Fitting an antibody to a hydrophobic patch with a charged rim

How does an antibody cover a greasy patch when the residues around it want water? This site poses that problem: leucines and alanines lie on helices, bordered by arginines, a lysine, a glutamate and loops with exposed backbone. The target is the bifunctional (p)ppGpp synthetase/guanosine-3',5'-bis(diphosphate) 3'-pyrophosphohydrolase, possibly a single domain of it, and the binder is an antibody Fv.

Target sequence: MSTLERAIVVATRAHEGQYDKGGAAYILHPLRVMMQVSTPEQRIVAVLHDVIEDTPLTLSDLAREGFTLKILAALLALSRRDGESYEDFVVRLGCDPLARTVKMADLADNSDLSRIACPGPADLARLARYRQASAYLQALA

Starting design: VH: EVKLVESGPELKKPGETVKISCKASGFIFTHNFMNWVKQAPGKGLKWMGWIEAGHGFTTYADDFKGRFAFSLETSASTAYLQINNLKNEDTATYFCARTHYTEDYMDYWGQGTTLTVSS VL: DIVMTQAPATLSVTPGDRVSLSCRASQSVDNYLYWYQQKSHESPRLLLKYVSTLVSGIPSRFSGSGSGSDFTLTINSVEPEDVGMYYCQNSYTAFATFGGGTKLEIK

Predicted complex (target, then binder):
């Protein structure tokens, strides 16, 4: 079974050269989410949670790194499917306890307005959606 | 009730192709890994890999990279195992088995599909 | 790759015997170990999950023990219906690995 340290290396390499909307290295987002959760499994899932969606790495690549099926399933739960509405996505991931915990931390980090200089209507709509998702997931505990 | 029903026995010649199906019912198909397991006559269980039913990601054991392909028909809750360029050593019973996203084990198994490859 | 080694290869017993089947992993798999039973001409069925947790519907004469790399399946009082193959399997990674199996037969 692969380690948290290995997960950090994999995520850092996979996100290299990516930047957030504010121009910061994208890897800082998964690292902040990782620091918001407590167990080793949660931290591995948190640091890897955007790798499948935002990088060329596949689930099979992560399987070869030695992560367990439980970790891989949580990463898939955190990955929106083609044609899946955001609401259906949140309902689906809410069925996975690891994914649910990591998603709440992810939503909290994405809802931080201090990293958005001039929020527009699209930013505010996104924040409203995130607050609704967070409330839904909190009610599932 | 959870069920995995595999397609019937196959008799093939070397060089041909076979496609074995595994139809699932009684559970949410897209929340599972579908494993394939080979058992040659008189031999033990050999894990071939899995296909993830929600997104179609595949992982193959080293010995099954190449002639073996997993696929899905999600609307029919069905997983497939295709074996190309059949060899005599492919003679075996092939099982499908599910692993639910929240677990790490194969809790439900198909009845097995017997494949015989002979000239 | 994690190699799972089962012993003995064949175990011949009398009904009522207490028997133990060994499973050893080439490295620690923590508690990611499962036991399966396969009766003649049937598909495998799960007996024990996470070393020692008995699956619903499995008779209580089956029990599991061990940790790390050394595991044991115990049948407290063997019944004739227990004849078959027994496999251990680990899920320490996303790659499942089965042991070679132990055949349980009645003398």
């Amino acid at each position: 079974m692969s380690t948290l340290e290995r997960a950090i290396v994999v995520a850092t390499r996979a996100h290299e050269g990516q930047y957030d909307k504010g121009g910061a290295a994208y890897i800082l987002h998964p690292l902040r989410v990782m620091m918001q959760v407590s167990t080793p499994e949660q931290r591995i899932v948190a640091v890897l949670h955007d790798v499948i969606e935002d990088t060329p790495l596949t689930l099979s690549d992560l399987a070869r790194e030695g992560f367990t099926l439980k970790i891989l399933a949580a990463l898939l739960a955190l990955s929106r499917r083609d044609g899946e509405s955001y609401e259906d996505f949140v309902v689906r991931l809410g069925c996975d306890p690891l994914a649910r915990t990591v998603k709440m931390a992810d939503l909290a980090d994405n809802s931080d307005l201090s990293r958005i200089a001039c929020p527009g209507p699209a930013d505010l709509a996104r924040l409203a959606r995130y607050r609704q998702a967070s409330a839904y997931l909190q009610a599932l505990a | 009730e959870v069920k995995l029903v595999e397609s019937g026995p196959e008799l093939k010649k070397p060089g041909e192709t076979v496609k074995i199906s595994c139809k699932a019912s009684g559970f949410i198909f897209t929340h599972n890994f579908m494993n394939w397991v080979k058992q040659a006559p008189g031999k033990g269980l050999k894990w071939m890999g899995w296909i993830e039913a929600g997104h179609g990601f595949t992982t193959y054991a080293d010995d099954f990279k190449g002639r073996f392909a997993f696929s899905l028909e999600t609307s029919a809750s069905t997983a497939y195992l295709q074996i190309n360029n059949l060899k005599n050593e492919d003679t075996a019973t092939y099982f499908c088995a599910r692993t639910h996203y929240t677990e790490d084990y194969m809790d439900y198994w198909g009845q097995g599909t017997t494949l015989t490859v002979s000239s | 790759d994690i190699v799972m080694t089962q012993a003995p290869a064949t175990l011949s017993v009398t009904p009522g015997d207490r028997v133990s089947l060994s499973c050893r992993a080439s490295q620690s798999v923590d508690n990611y170990l499962y036991w399966y039973q396969q009766k003649s001409h049937e598909s495998p069925r799960l007996l024990l999950k996470y070393v020692s947790t008995l699956v619903s519907g499995i008779p209580s004469r089956f029990s599991g023990s061990g940790s790390g790399s050394d595991f044991t399946l115990t049948i407290n009082s063997v019944e004739p219906e227990d004849v078959g193959m027994y496999y251990c399997q680990n899920s320490y990674t996303a790659f499942a690995t089965f042991g070679g199996g132990t055949k349980l037969e009645i003398k």

All structures and outcomes here are a structure prediction model's judgement, with nothing measured at the bench. H: and L: mark the antibody's heavy and light chains, each numbered sequentially, and unprefixed residues are the target's. Each variant is built on and compared with the working design, the best so far.

What happens with tyrosine in place of H:Phe57 and valine in place of H:Thr59? The phenylalanine packs against Thr58, Leu59 and Leu76, while the threonine only grazes Ser60 and Ala63.

Prediction: The variant ranks better and becomes the working design. Both new residues touch what the old ones did, so the contacts do not explain the gain, and neither substitution can claim it alone.

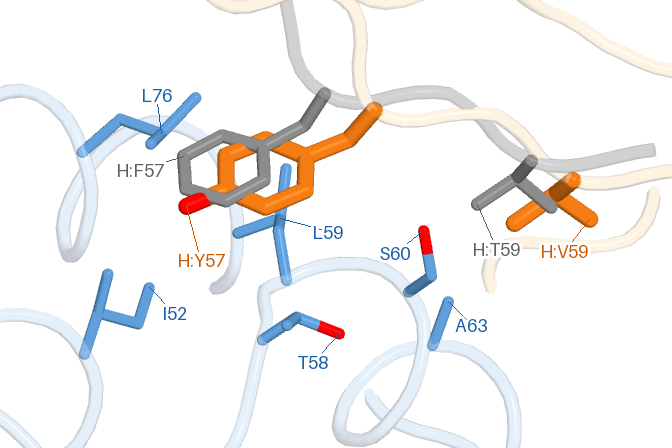
Tyrosine in place of H:Phe57 and valine in place of H:Thr59 near Thr58, Leu59, Ser60, Ala63 and Leu76, with old side chains gray, new ones orange and the target's residues blue. Only one of the repeated predictions is pictured each time, with dashes for its possible hydrogen bonds; the description keeps to bonds found in a majority of the models.

Now put glutamate in place of H:Asp104 and tyrosine in place of L:Asp30. The first aspartate packs on Lys70, forms a salt bridge with it and hydrogen-bonds to its backbone, while the second has no steady partner. How does the pair fare?

Prediction: Predicted affinity decreases, and both substitutions are dropped. H:Glu104 keeps only the packing, and L:Tyr30 finds no lasting contact. The lost polar bonds may matter, but this variant cannot separate the two changes.

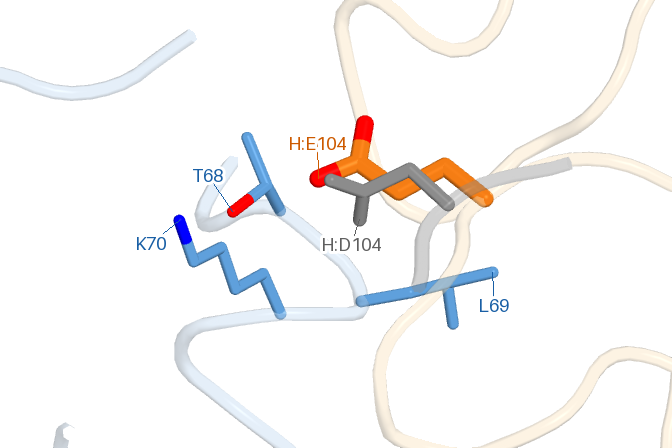
Glutamate in place of H:Asp104, with Thr68, Leu69 and Lys70.

What about tryptophan in place of H:His31, serine in place of H:Tyr57 and glutamate in place of L:Tyr92? The histidine rests on Arg92, H:Tyr57 covers Thr58, Leu59 and Leu76, and L:Tyr92 brushes Gly66 and Thr68.

Prediction: This combination ranks worse and is set aside. H:Trp31 adds Cys95 to its contacts and L:Glu92 bonds to the Met1 backbone, but H:Ser57 reaches only Leu59. Removing a ring from the leucine patch is a plausible cost.

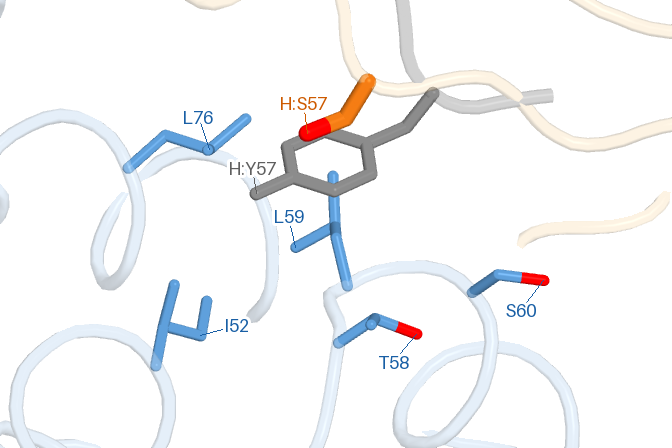
Serine in place of H:Tyr57, with Thr58, Leu59 and Leu76.

H:Thr30 makes only glancing contact with Arg81. What does glutamine in place of H:Thr30 do?

Prediction: The ranking is about the same, so threonine stays. The longer side chain also just skims Arg81, apparently making no use of its reach.

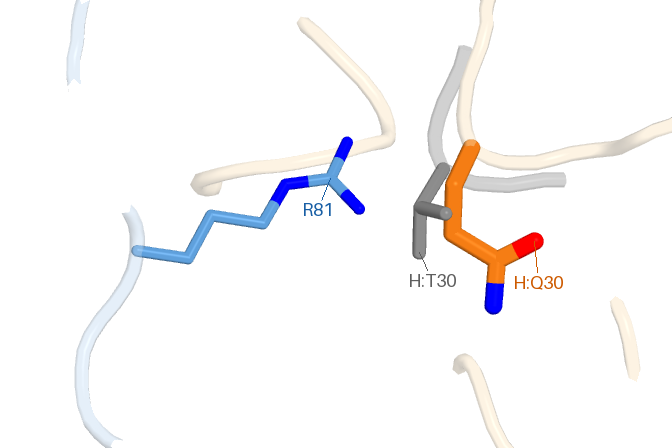
Glutamine in place of H:Thr30, beside Arg81.

In CDR-H2, H:His55 leans on Leu76. How does phenylalanine in place of H:His55 compare?

Prediction: Predicted affinity increases, and phenylalanine is carried forward. It packs on Ser79 and Arg81 as well as Leu76. A nonpolar ring probably suits this junction of helix and loop, where it can lie against both a leucine and the hydrocarbon stem of an arginine.

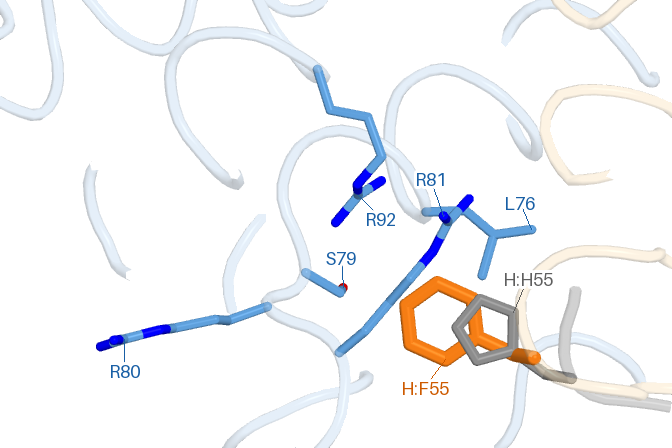
Phenylalanine in place of H:His55, with Leu76, Ser79, Arg80 and Arg81.

Consider phenylalanine in place of H:Trp50, leucine in place of H:Phe55 and tryptophan in place of L:Tyr50. H:Trp50 lies across Leu59, Leu69 and Leu72, H:Phe55 meets Leu76, Ser79 and Arg81, and L:Tyr50 hydrogen-bonds to Lys70. Which way does the ranking go?

Prediction: The variant ranks worse and is discarded. H:Phe50 misses Leu72, H:Leu55 retains only Arg81, and L:Trp50 has no steady contact. Each position gives something up, so any of them could contribute.

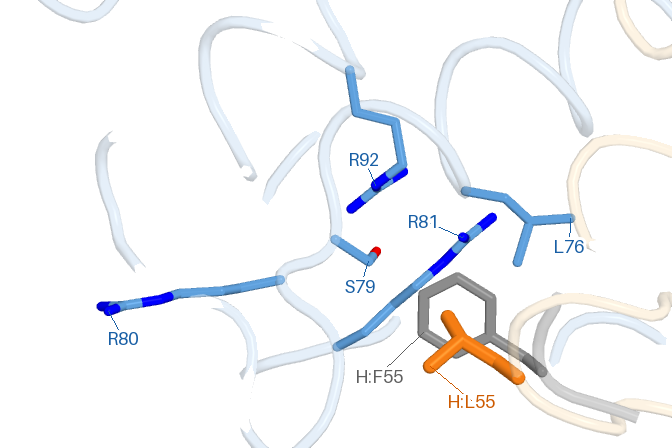
Leucine in place of H:Phe55, with Leu76, Ser79, Arg80 and Arg81.

What if leucine in place of H:Phe55, the ring on Leu76, Ser79 and Arg81, comes with glutamine in place of L:Ala94? This CDR-L3 alanine packs on Ala63 and Leu69, and its backbone bonds to that of Phe67.

Prediction: Predicted affinity decreases sharply, and neither is kept. L:Gln94 holds on to Ala63 and Phe67, even adding a bond to the Ala63 backbone, but loses Leu69. H:Leu55 hardly reaches Leu76, and CDR-H1 loses contacts with Arg81 and Arg92. A long polar residue in a snug spot may shift the fit, though the leucine could share the blame.

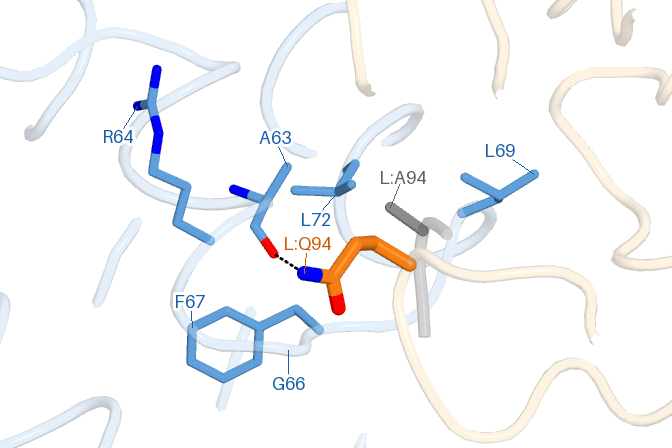
Glutamine in place of L:Ala94, with Ala63, Phe67 and Leu69.

H:Tyr57 spans Thr58, Leu59 and Leu76. What comes of isoleucine in place of H:Tyr57, with nothing else changed?

Prediction: It ranks worse, so tyrosine remains. Like serine earlier, isoleucine touches only Leu59. Being hydrophobic seems insufficient here, and the position probably needs the breadth of a ring.

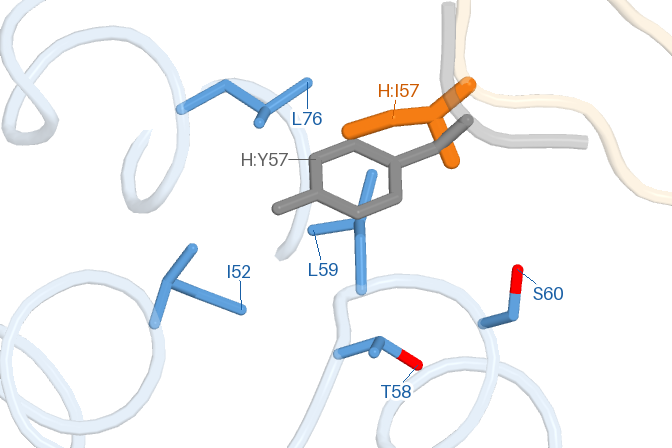
Isoleucine in place of H:Tyr57, with Thr58, Leu59 and Leu76.

Take asparagine in place of H:His31, asparagine in place of H:Thr58 and glutamate in place of H:Asp104. The histidine packs on Arg92, the threonine's backbone bonds to Ser60, and the aspartate holds Lys70 by packing, a salt bridge and a hydrogen bond. What is the net effect?

Prediction: The variant ranks better, and all three enter the working design. H:Asn31 trades Arg92 for a hydrogen bond to Arg81, H:Asn58 preserves the backbone bond, and H:Glu104 merely packs on Lys70. A neutral amide suits an arginine's hydrogen-bond donors, but its contribution is not isolated. Glutamate at H:104 has now appeared in both a loss and a gain, so the salt bridge looks dispensable.

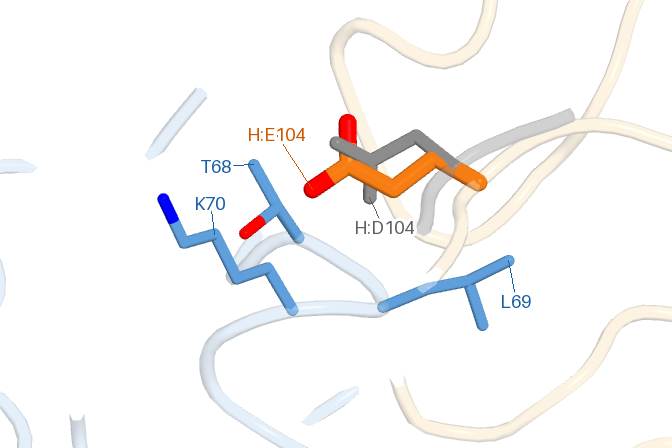
Glutamate in place of H:Asp104, shown with Thr68, Leu69 and Lys70.

How would you rank phenylalanine in place of H:Asn58, glutamate in place of L:Asp30 and glutamate in place of L:Thr93? The asparagine's backbone bonds to Ser60, the aspartate grazes Met1, and the threonine sits against Gly66.

Prediction: Predicted affinity decreases, and the working design stands. Those contacts persist, and L:Glu93 adds packing and a hydrogen bond at Met1. However, neighbouring L:Ala94 loses its backbone bond to Phe67, which may outweigh the additions.

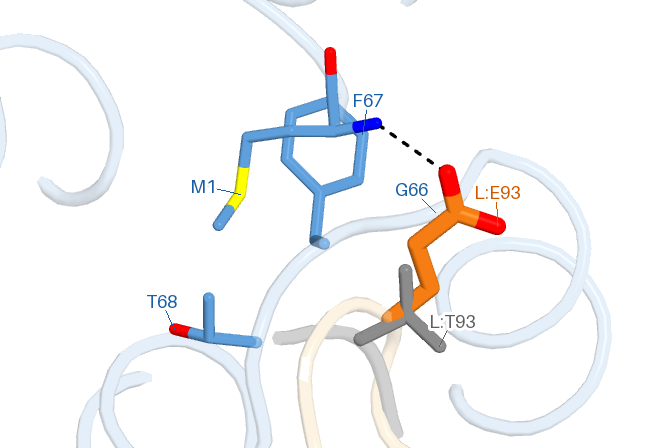
Glutamate in place of L:Thr93, with Met1, Gly66 and Phe67.

L:Tyr92 now packs on Met1. What does glutamate in place of L:Tyr92 do by itself?

Prediction: The ranking is essentially unchanged, and tyrosine is retained. Glutamate packs on Met1 and bonds to its backbone, but a bond at an exposed chain end competes with water and may be worth little.

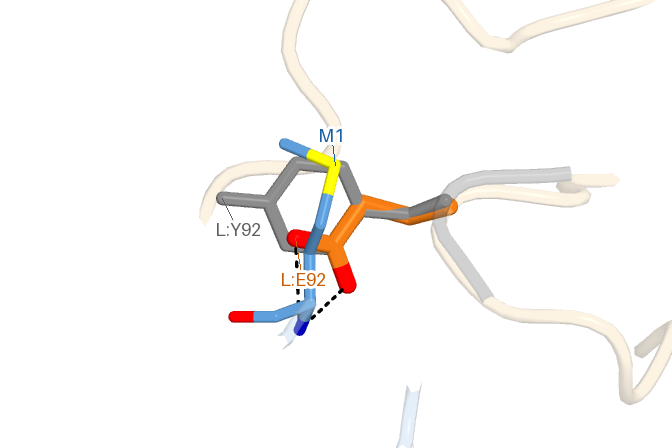
Glutamate in place of L:Tyr92, beside Met1.

H:Asn31 hydrogen-bonds to Arg81, and H:Phe55 now nestles among Leu76, Ser79, Arg80 and Arg81. What follows from glutamine in place of H:Asn31 and tyrosine in place of H:Phe55?

Prediction: The pair ranks worse and is left behind. H:Gln31 loses Arg81 and only brushes Arg92 and Cys95. H:Tyr55 bonds to the backbones of Leu76 and Ser79 but no longer packs on Ser79 or Arg80. The longer amide may overshoot, or the hydroxyl may displace the ring.

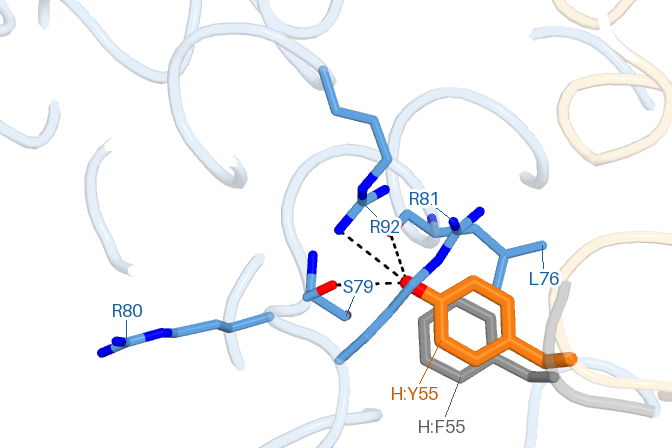
Tyrosine in place of H:Phe55, with Leu76, Ser79, Arg80 and Arg81.

H:Glu52 packs on Leu76. How does the interface respond to proline in place of H:Glu52?

Prediction: The variant ranks far worse, so glutamate stays. Proline still touches Leu76, but the rest of CDR-H2 rearranges. Despite some new contacts, H:Phe55 loses Arg80, H:Tyr57 loses Thr58, and H:Asn58 loses its bond to Ser60. Proline restricts the backbone and lacks an amide hydrogen, so it likely distorts the loop.

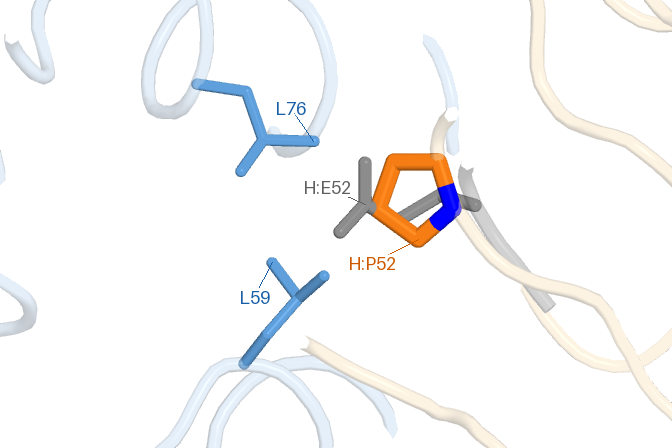
Proline in place of H:Glu52, with Leu59 and Leu76.

In CDR-L1, L:Tyr32 rests against Met1. What happens with arginine in place of L:Tyr32?

Prediction: Predicted affinity increases, and arginine joins the working design. It gives up Met1 and forms a salt bridge with Glu41. Pairing with an acid on a helix is probably worth more than leaning on the end of the chain.

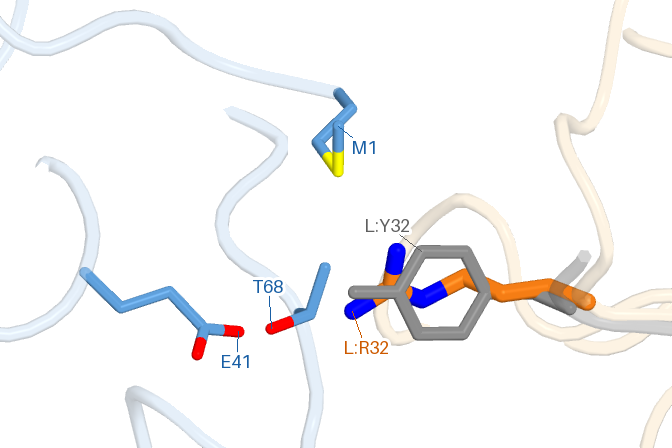
Arginine in place of L:Tyr32, with Met1, Glu41 and Thr68.

In CDR-H3, H:Tyr101 covers Ala73 and Leu76. What is the effect of phenylalanine in place of H:Tyr101?

Prediction: The two rank about equally, and tyrosine is kept. Phenylalanine covers the same residues, suggesting that the hydroxyl adds little.

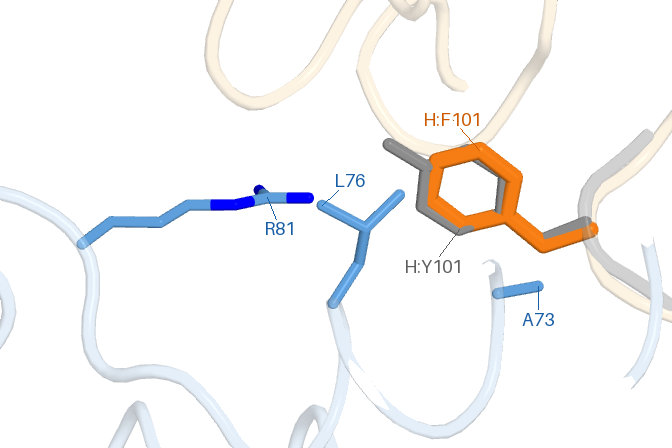
Phenylalanine in place of H:Tyr101, with Ala73, Leu76 and Arg81.

H:Glu103 makes only faint contact with Leu69. Where does tyrosine in place of H:Glu103 leave the design?

Prediction: Predicted affinity holds roughly level, and glutamate remains. The tyrosine finds no steady partner, so this position probably lies outside the useful interface.

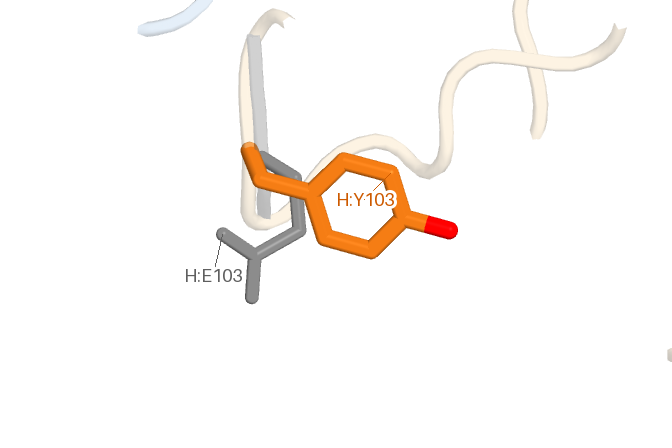
Tyrosine in place of H:Glu103, with no target residue near enough to be drawn.

The best design overall carries H:Asn31, H:Phe55, H:Tyr57, H:Asn58, H:Val59, H:Glu104 and L:Arg32. It ranks far better than the start, and its interface is modelled with confidence.

Final design: VH: EVKLVESGPELKKPGETVKISCKASGFIFTNNFMNWVKQAPGKGLKWMGWIEAGFGYNVYADDFKGRFAFSLETSASTAYLQINNLKNEDTATYFCARTHYTEEYMDYWGQGTTLTVSS VL: DIVMTQAPATLSVTPGDRVSLSCRASQSVDNRLYWYQQKSHESPRLLLKYVSTLVSGIPSRFSGSGSGSDFTLTINSVEPEDVGMYYCQNSYTAFATFGGGTKLEIK

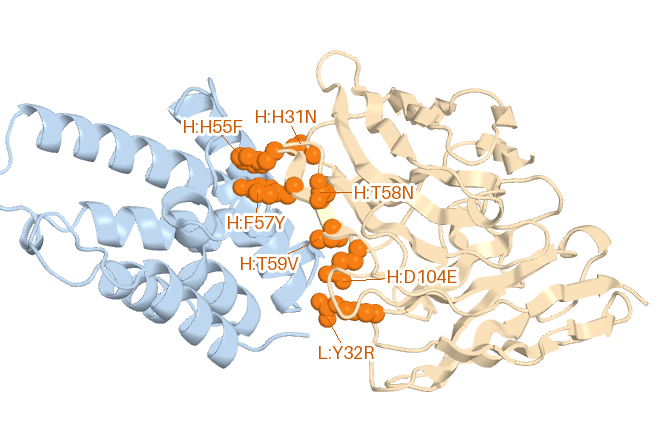
The whole final complex, with the target pale blue, the binder pale orange and the side chains that differ from the start as orange spheres.

So what does this target want? The predictions favor aromatic cover for its hydrophobic helices: phenylalanine at H:55 between Leu76 and the Arg81 loop, a broad ring at H:57 over Leu59 and Leu76, and tyrosine or phenylalanine at H:101 on Ala73 and Leu76. H:Phe33 and H:Trp50 complete the cover around Leu69, though neither is tested alone.

At the rim, they favor arginine at L:32 facing Glu41 and, less certainly, a short amide at H:31 for Arg81. The backbone bonds from H:58 to Ser60 and from L:94 to Phe67 look worth preserving, probably with L:94 kept small. The predictions argue against proline at H:52 and non-aromatic side chains at H:57, cast doubt on leucine at H:55, and offer little reward for extra bonds to Met1.